# Nanobody variants against ribosomal silencing factor RsfS

The target was ribosomal silencing factor RsfS from Aquificota.

Target sequence: METLEILKKIVEKAEEKKGEDIVALEIGKVSPIADYMIILSGSVPVHTRAICDNIIAGLKEYGVIPQHLEGYNEGRWIAIDYGDIMVNIFLPEIRDYYKLEWLWSDAPRVELDYKAAES

Starting nanobody, numbered sequentially along the chain: QVQLVESGGGVVQPGRSLRLSCAASGFTSGYSFMGWYRQAPGKQRELVASISEQTGHTNYADSVKGRFTISRDNSKNTMYLQMNSLKPEDTAVYYCAKMVFPRGRGPDEYWGQGTQVTVSS

A model of the two together, with the target as the first chain:
Amino acid sequence: METLEILKKIVEKAEEKKGEDIVALEIGKVSPIADYMIILSGSVPVHTRAICDNIIAGLKEYGVIPQHLEGYNEGRWIAIDYGDIMVNIFLPEIRDYYKLEWLWSDAPRVELDYKAAES
Amino acid sequence: QVQLVESGGGVVQPGRSLRLSCAASGFTSGYSFMGWYRQAPGKQRELVASISEQTGHTNYADSVKGRFTISRDNSKNTMYLQMNSLKPEDTAVYYCAKMVFPRGRGPDEYWGQGTQVTVSS
Repeated sequence: METLEILKKIVEKAEEKKGEDIVALEIGKVSPIADYMIILSGSVPVHTRAICDNIIAGLKEYGVIPQHLEGYNEGRWIAIDYGDIMVNIFLPEIRDYYKLEWLWSDAPRVELDYKAAES
Repeated sequence: QVQLVESGGGVVQPGRSLRLSCAASGFTSGYSFMGWYRQAPGKQRELVASISEQTGHTNYADSVKGRFTISRDNSKNTMYLQMNSLKPEDTAVYYCAKMVFPRGRGPDEYWGQGTQVTVSS
């Protein structure tokens, strides 16, 4: 499964659980750390964990397993490391506090055709 | 060992300017930004300006955009915050911070002790 296909699947799984304000950044253009970063919000810790669970379960069906998972129990900032893709699921106030998007503000945004097709 | 020391705070009248400095020592490797957070009494600490250590790209909170300017002098390992057109709402303790981002987890955070800025007539 190619990296862009994995990225689209992640976004699909996040949207299935009503993930909010989903942003995908092509950070590979400005950093060697990963090819893509996905940032999104869940309203409460139960919601962020549900989004995380759906992403992990959905990608496991294709043999795609995270290398690292952090912050799951607290549900305030869940980080899922898929190697070439880094996924961040925040409570809105935590997202606002760290402003992780600011670190990557010069990275191109990935157009989320899947989201546009649903509207 | 990373150490951050703020200076330049004080008491000023509305409409005046201040320049904060953050002298950094110690090294980290990885992708990082430095930034200024502020905390008013009884409020949560908020990020108001940041600068990427790798690219120099800057960002600002809407409440300070156009009035504050973050900059960095690499030769002195010092970050600055130029605060123009100060308002009473800018009254807070200002903290210099460095955020270093390892893979797949939240940042390693480094903080100064803070410098008080008071804007009052």

None of these binders was made or assayed, and all structures and binding effects are computed predictions.

Trial 1. F33L/F101Y came out far behind the starting design in the prediction, so the start remained the parent. The binder's Phe33, in CDR1, had rested against target Leu103, and Phe101, in CDR3, against target Leu100 and Leu103, both helical residues. The variant could not be placed reliably on the target, leaving no new contacts to compare. Shrinking one ring to a leucine and adding a hydroxyl to the other may have spoiled the fit to this hydrophobic patch.

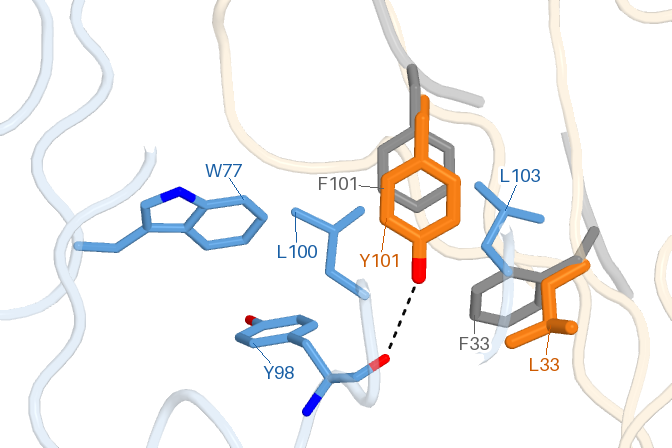
F33L/F101Y is shown with old side chains in gray, new ones in orange, and target Trp77, Tyr98, Leu100 and Leu103 in blue. In every panel, a dashed line is a polar contact in that particular model; the discussion ignores those that don't recur across predictions.

Trial 2. M99L was predicted to bind better and became the parent. Met99, in CDR3, had made no lasting contact with the target, and leucine only grazed target Leu103. Elsewhere, binder Tyr31 gained a hydrogen bond to the backbone of target Val30, and binder Phe33 reached target Trp104. The benefit may therefore have been indirect, with the less flexible leucine helping to position these aromatic side chains.

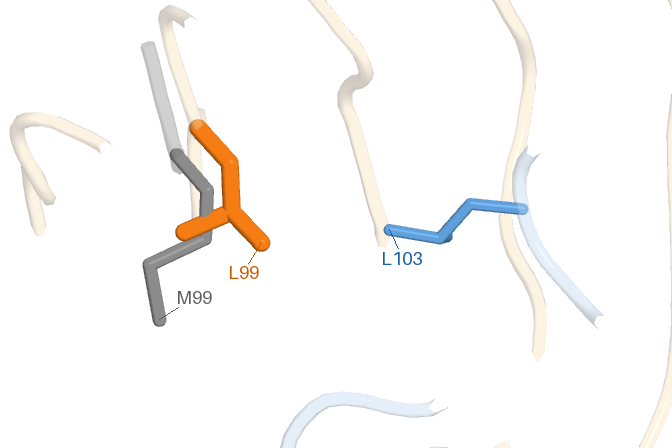
M99L is shown beside target Leu103.

Trial 3. F101Y/G104N gave a predicted loss and was dropped. Binder Phe101 had lain against target Leu100, Leu103 and Trp104. Tyrosine left both leucines for target Ile33 and Met37, while staying on Trp104 and hydrogen bonding to it. Further along CDR3, Asn104 brushed target His68 and Asp81, part of the strand surface that glycine had skimmed. The new hydrogen bond may have been a poor trade for the leucine contacts, although the asparagine could also have been responsible.

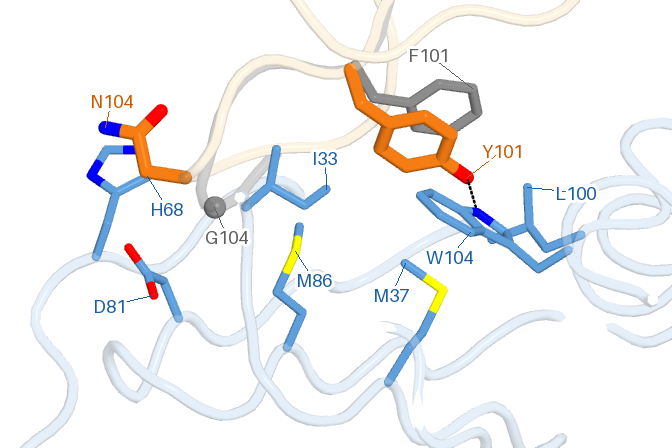
F101Y/G104N is shown among target Ile33, Met37, His68, Asp81, Leu100 and Trp104.

Trial 4. P102S was predicted to be neutral, and the parent was retained. This CDR3 proline had no persistent target contact, and serine came only just within reach of target Ile33. The neighboring binder Arg103 lost its hydrogen bond to the Ile33 backbone at no evident net cost. The loop apparently did not depend on the rigidity of proline here.

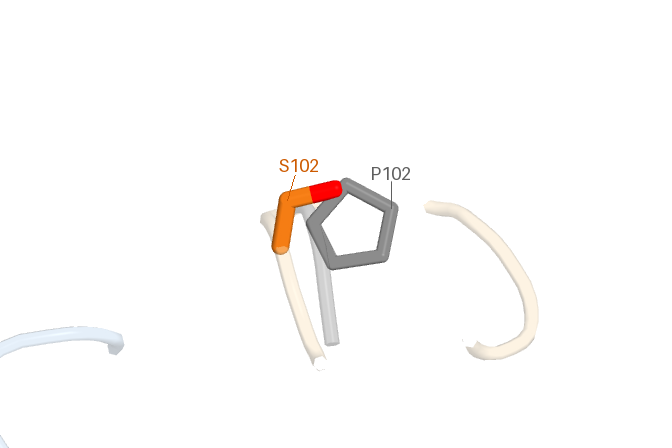
P102S is shown with no target residue near enough to be drawn.

Trial 5. L99K/G104R was predicted to be strongly deleterious and was discarded. In the parent, Leu99 had lightly touched target Leu103, and Gly104 had skimmed target His68, Glu70, Ala79, Asp81 and Met86. No dependable bound structure emerged for the variant. Lysine may have put a charge in nonpolar surroundings, or arginine may have been too bulky for the glycine's place despite the acidic residues nearby.

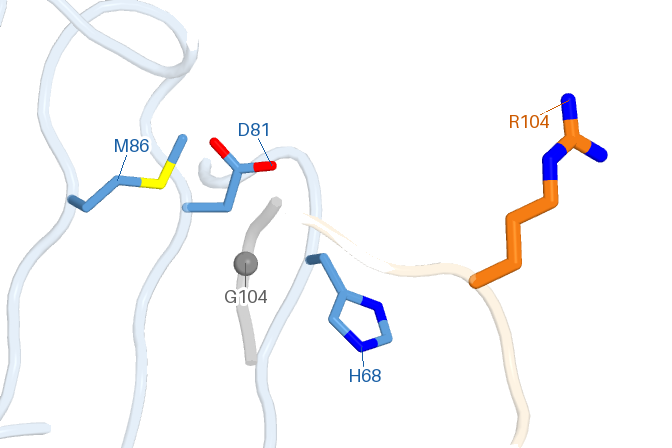
G104R is shown with the variant laid onto the parent's pose, near target His68, Asp81 and Met86.

Trial 6. With F33V/P107M, the binder came out behind in the prediction, and neither mutation was kept. Val33 held on to target Leu103 but lost the phenylalanine's contact with Trp104. In CDR3, Pro107 had sat against target Trp77, whereas methionine lay against Tyr98. Hydrogen bonds also shifted: binder Tyr31 traded the target's Val30 backbone for Asp106, and binder Ser50 gained a bond to target Trp102 as Asn59 lost one. Reduced packing on the two tryptophans was a plausible cause of the loss.

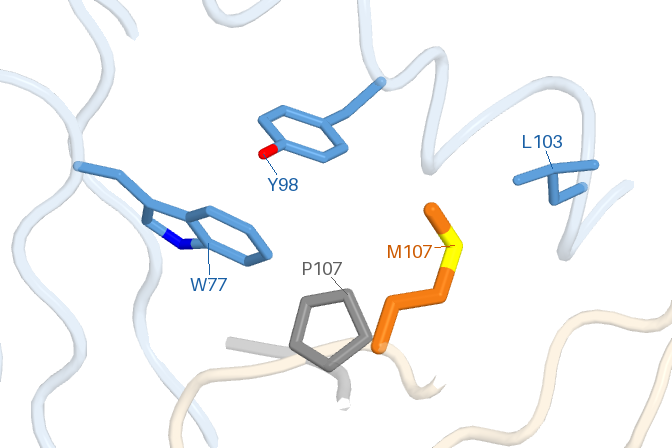
P107M is shown with target Trp77, Tyr98 and Leu103.

Trial 7. N59I/R103S was predicted to bind worse than the parent and was set aside. Asn59, in CDR2, had packed against target Trp102 and hydrogen bonded to its backbone and to Ser105. Isoleucine offered only nonpolar contact, with target Trp102 and Leu103. Binder Ser103 grazed target Ile33 without the arginine's bond to that backbone. Binder Arg45 and Trp111 gained contact with target Tyr97, but this apparently did not make up for the missing hydrogen bonds and the packing lost elsewhere.

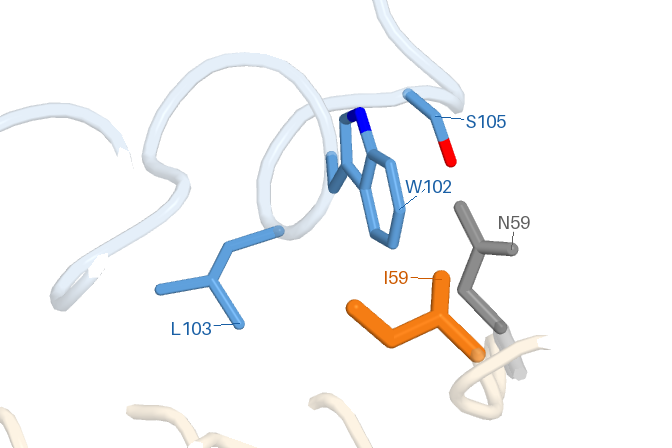
N59I is shown next to target Trp102, Leu103 and Ser105.

Trial 8. G106V came out level with the parent in the prediction and was not carried forward. Gly106, in CDR3, had made only glancing contact with target Trp77. Valine packed against both Trp77 and Glu70 of the target, and its backbone formed a hydrogen bond to Glu70. The contacts did not explain why this closer fit brought no predicted benefit.

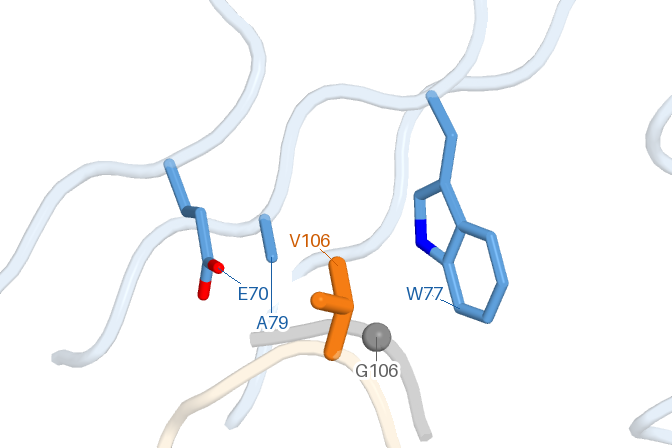
G106V is shown with target Glu70, Trp77 and Ala79.

Trial 9. N59T/R103V produced a predicted loss, leaving the parent in place. Binder Thr59 still lay against target Trp102 but made neither of the asparagine's hydrogen bonds. Binder Val103 packed against target Ile33 where arginine had bonded to the backbone. As in trial 7, binder Phe101 shifted from target Leu103 toward Met37. A polar side chain was thus not enough to preserve the bonds at position 59, though both trials also changed position 103, so the cost could not be divided between them.

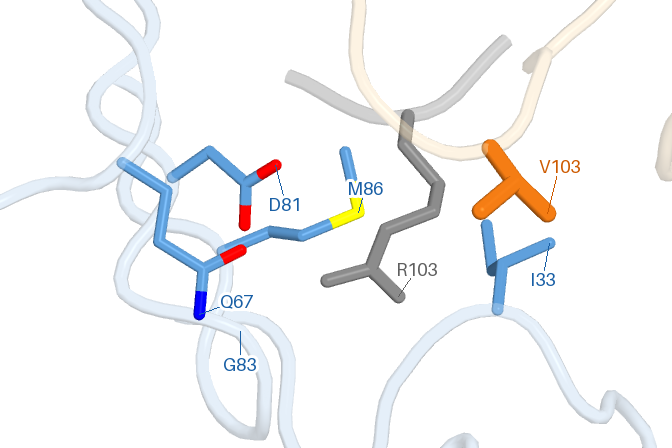
R103V is shown among target Ile33, Gln67, Asp81, Gly83 and Met86.

Trial 10. For N59D/F101A the predicted loss was large, and the pair was rejected. The variant had no trustworthy placement on the target, so any explanation rested on the parent's contacts. Alanine removed the ring that had covered target Leu100, Leu103 and Trp104. Aspartate, unlike binder Asn59, could not donate a side-chain hydrogen bond to the backbone carbonyl of target Trp102. Either change could have undermined the interface.

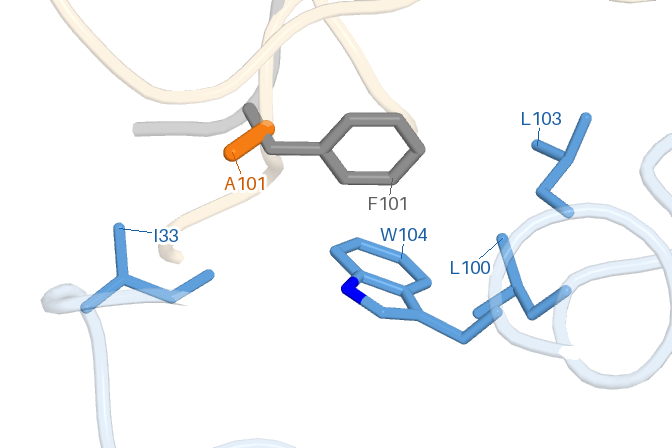
F101A is shown with the variant superimposed on the parent's pose, near target Ile33, Leu100, Leu103 and Trp104.

Trial 11. F33V/H57V was predicted to be deleterious and was not adopted. Binder Val33 again kept target Leu103 and lost Trp104. In CDR2, Val57 preserved the histidine's contact with target Asp106 but not its hydrogen bond to Ser105. Binder Tyr31 and Ser52 found new hydrogen bonds to target Asp106, and Tyr31 moved its backbone bond from target Val30 to Leu103. Together with trial 6, this suggested that position 33 benefited from a large ring, though F33V was never tried alone.

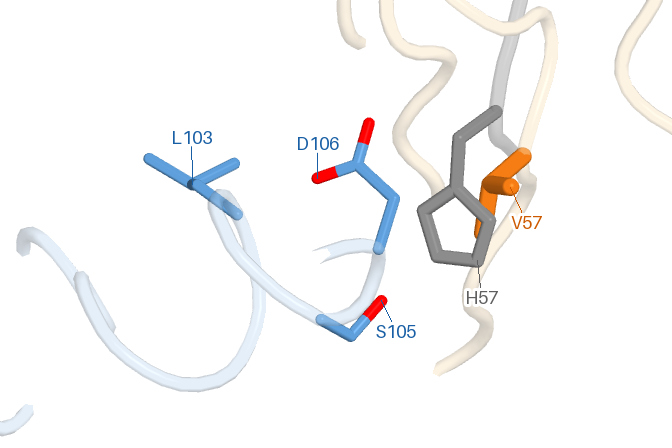
H57V is shown beside target Leu103, Ser105 and Asp106.

Trial 12. R103K/G106L came out ahead in the prediction, and both mutations joined M99L in the parent. Binder Lys103 hydrogen bonded to the backbone of target Gly83, where arginine had used that of Ile33. Leu106 replaced the glycine's faint contact with packing against target Glu70, Trp77 and Ala79, plus a backbone hydrogen bond to Glu70. Binder Trp111 also met target Tyr97. Leucine reached Ala79, which the neutral valine of trial 8 had not, but the gain could also have come from the lysine.

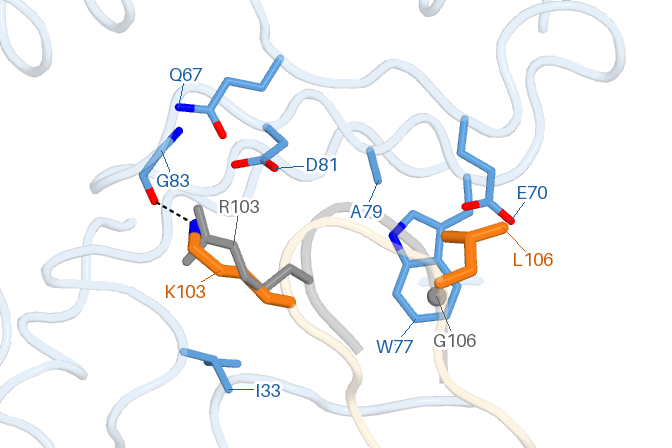
R103K/G106L is shown with target Ile33, Glu70, Trp77, Ala79, Asp81 and Gly83.

Trial 13. H57K left predicted binding about unchanged, so histidine stayed. Lysine maintained the packing against target Asp106 and gave up the hydrogen bond to target Ser105. Either that bond contributed little, or a positive charge near the aspartate compensated for it, although no salt bridge appeared.

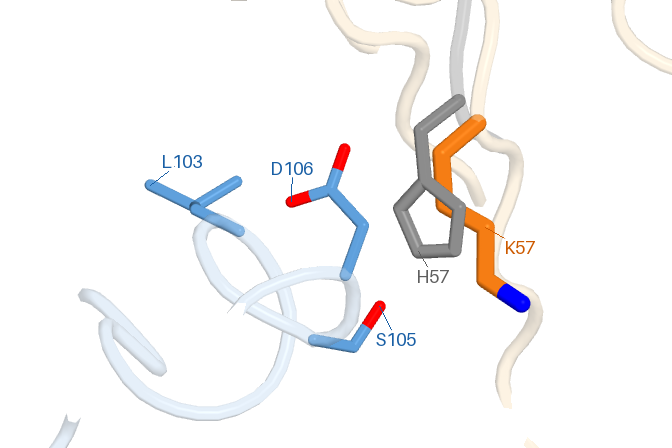
H57K is shown near target Leu103, Ser105 and Asp106.

Trial 14. H57G/L106G was predicted to bind far worse, and the parent stood. Binder Gly57 formed a backbone hydrogen bond to target Asp106 but lacked the histidine's packing there and its bond to Ser105. Returning binder position 106 to glycine removed the hydrogen bond to target Glu70 and the contact with Ala79, leaving Glu70 and Trp77 only lightly touched. Stripping side chains from two separate parts of the interface probably accounted for the size of the loss.

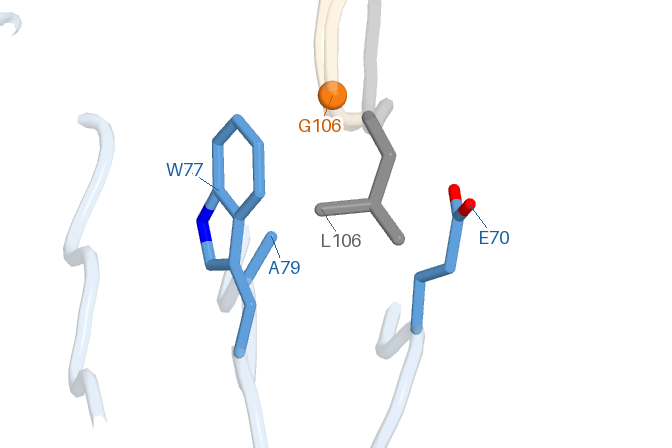
L106G is shown with target Glu70, Trp77 and Ala79.

Trial 15. Y31T/P102S brought a predicted gain and became the parent. Tyr31, in CDR1, had contacted target Val30, Ser31 and Trp104 and bonded to the Val30 backbone. The smaller threonine kept the latter two contacts and hydrogen bonded to target Ser31. Binder Ser102 again only brushed target Ile33. Binder Tyr37, Thr55 and Phe101 gained packing on target Tyr97, Val30 and Met37, respectively, suggesting a closer overall fit. The neutral result for P102S on an earlier parent pointed toward the threonine, without excluding a joint effect.

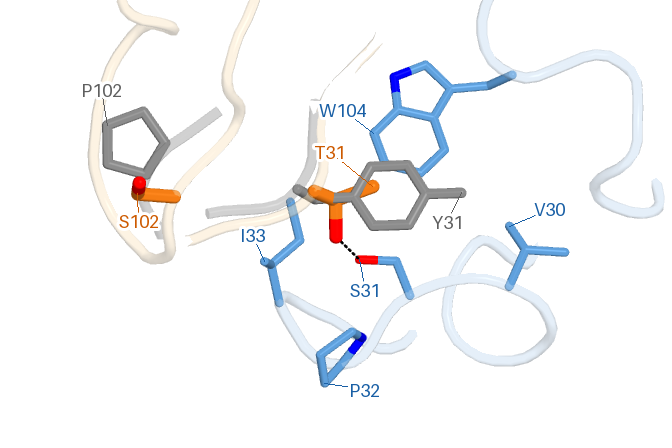
Y31T/P102S is shown among target Val30, Ser31, Pro32, Ile33 and Trp104.

Trial 16. R105N was neutral in the prediction and was not taken up. Arg105, in CDR3, had made marginal contact with target Glu70 and Met86, while asparagine formed a hydrogen bond to target His68. Such a bond may have been worth little more than the bonds to water that it displaced.

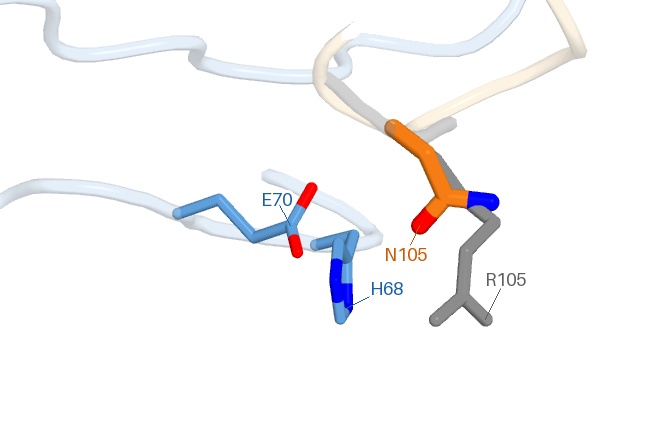
R105N is shown beside target His68 and Glu70.

Trial 17. H57Y/E109F fell behind the parent in the prediction and was dropped. Binder Tyr57 preserved the histidine's interactions with target Ser105 and Asp106 and added packing on Ser105. In CDR3, Phe109 lay against target Trp77 and Tyr98 but could not make the glutamate's hydrogen bond to Tyr98. Binder Tyr37 also lost contact with target Tyr97. Since position 57 kept its contacts, removing the glutamate was the likelier cause, though it was not isolated.

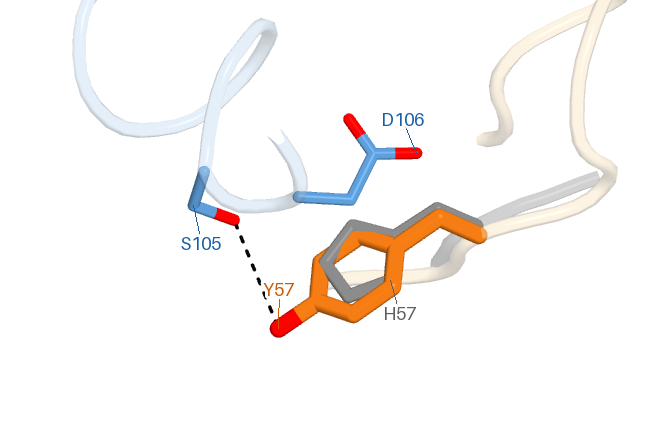
H57Y is shown with target Ser105 and Asp106.

The best design overall came from trial 15 and carried Y31T/M99L/P102S/R103K/G106L. It was predicted to bind far better than the start, and its interface was modelled with confidence.

Final sequence: QVQLVESGGGVVQPGRSLRLSCAASGFTSGTSFMGWYRQAPGKQRELVASISEQTGHTNYADSVKGRFTISRDNSKNTMYLQMNSLKPEDTAVYYCAKLVFSKGRLPDEYWGQGTQVTVSS

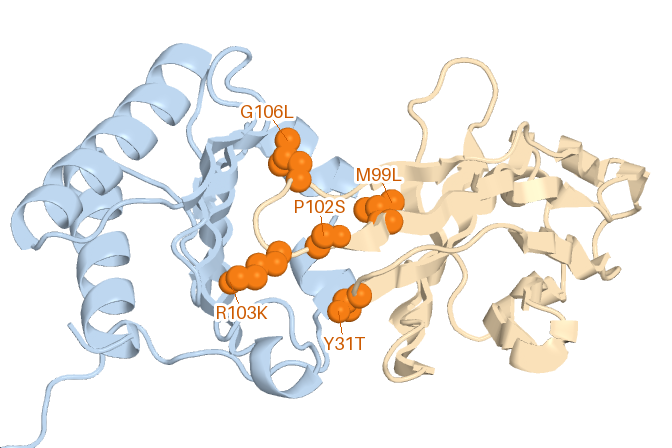
The whole final complex is shown with the target in pale blue, the binder in pale orange, and side chains that differ from the start as orange spheres.

The predictions favored a binder that covered the target's hydrophobic helical residues with aromatic rings: Phe33 on Leu103 and Trp104, and Phe101 on those two plus Leu100 and the strand residue Met37. Every variant that replaced either phenylalanine fell behind, though always with a second mutation present. Leucine was preferred to methionine at binder position 99. Framework Tyr37, Arg45, Leu47 and Ala61 extended the interface over target Tyr97, Lys99 and Trp102 but were never varied.

On the target's strands, the favored designs set Leu106 against Glu70, Trp77 and Ala79 and Pro107 against Trp77, with glycine kept at binder position 104. Around this packing they placed specific hydrogen-bonding side chains: binder Thr31 for target Ser31, Asn59 for the Trp102 backbone and Ser105, Lys103 for the Gly83 backbone, and Glu109 for Tyr98. Binder positions 57, 102 and 105 each tolerated a polar substitution.

The predictions disfavored variants that shrank the phenylalanines or put tyrosine at binder position 101, gave up the hydrogen bonds at 59 and 103 or at 109, placed long positive side chains at 99 and 104, or cut 57 and 106 back to glycine. An added contact or hydrogen bond was not by itself a reliable sign of better predicted binding.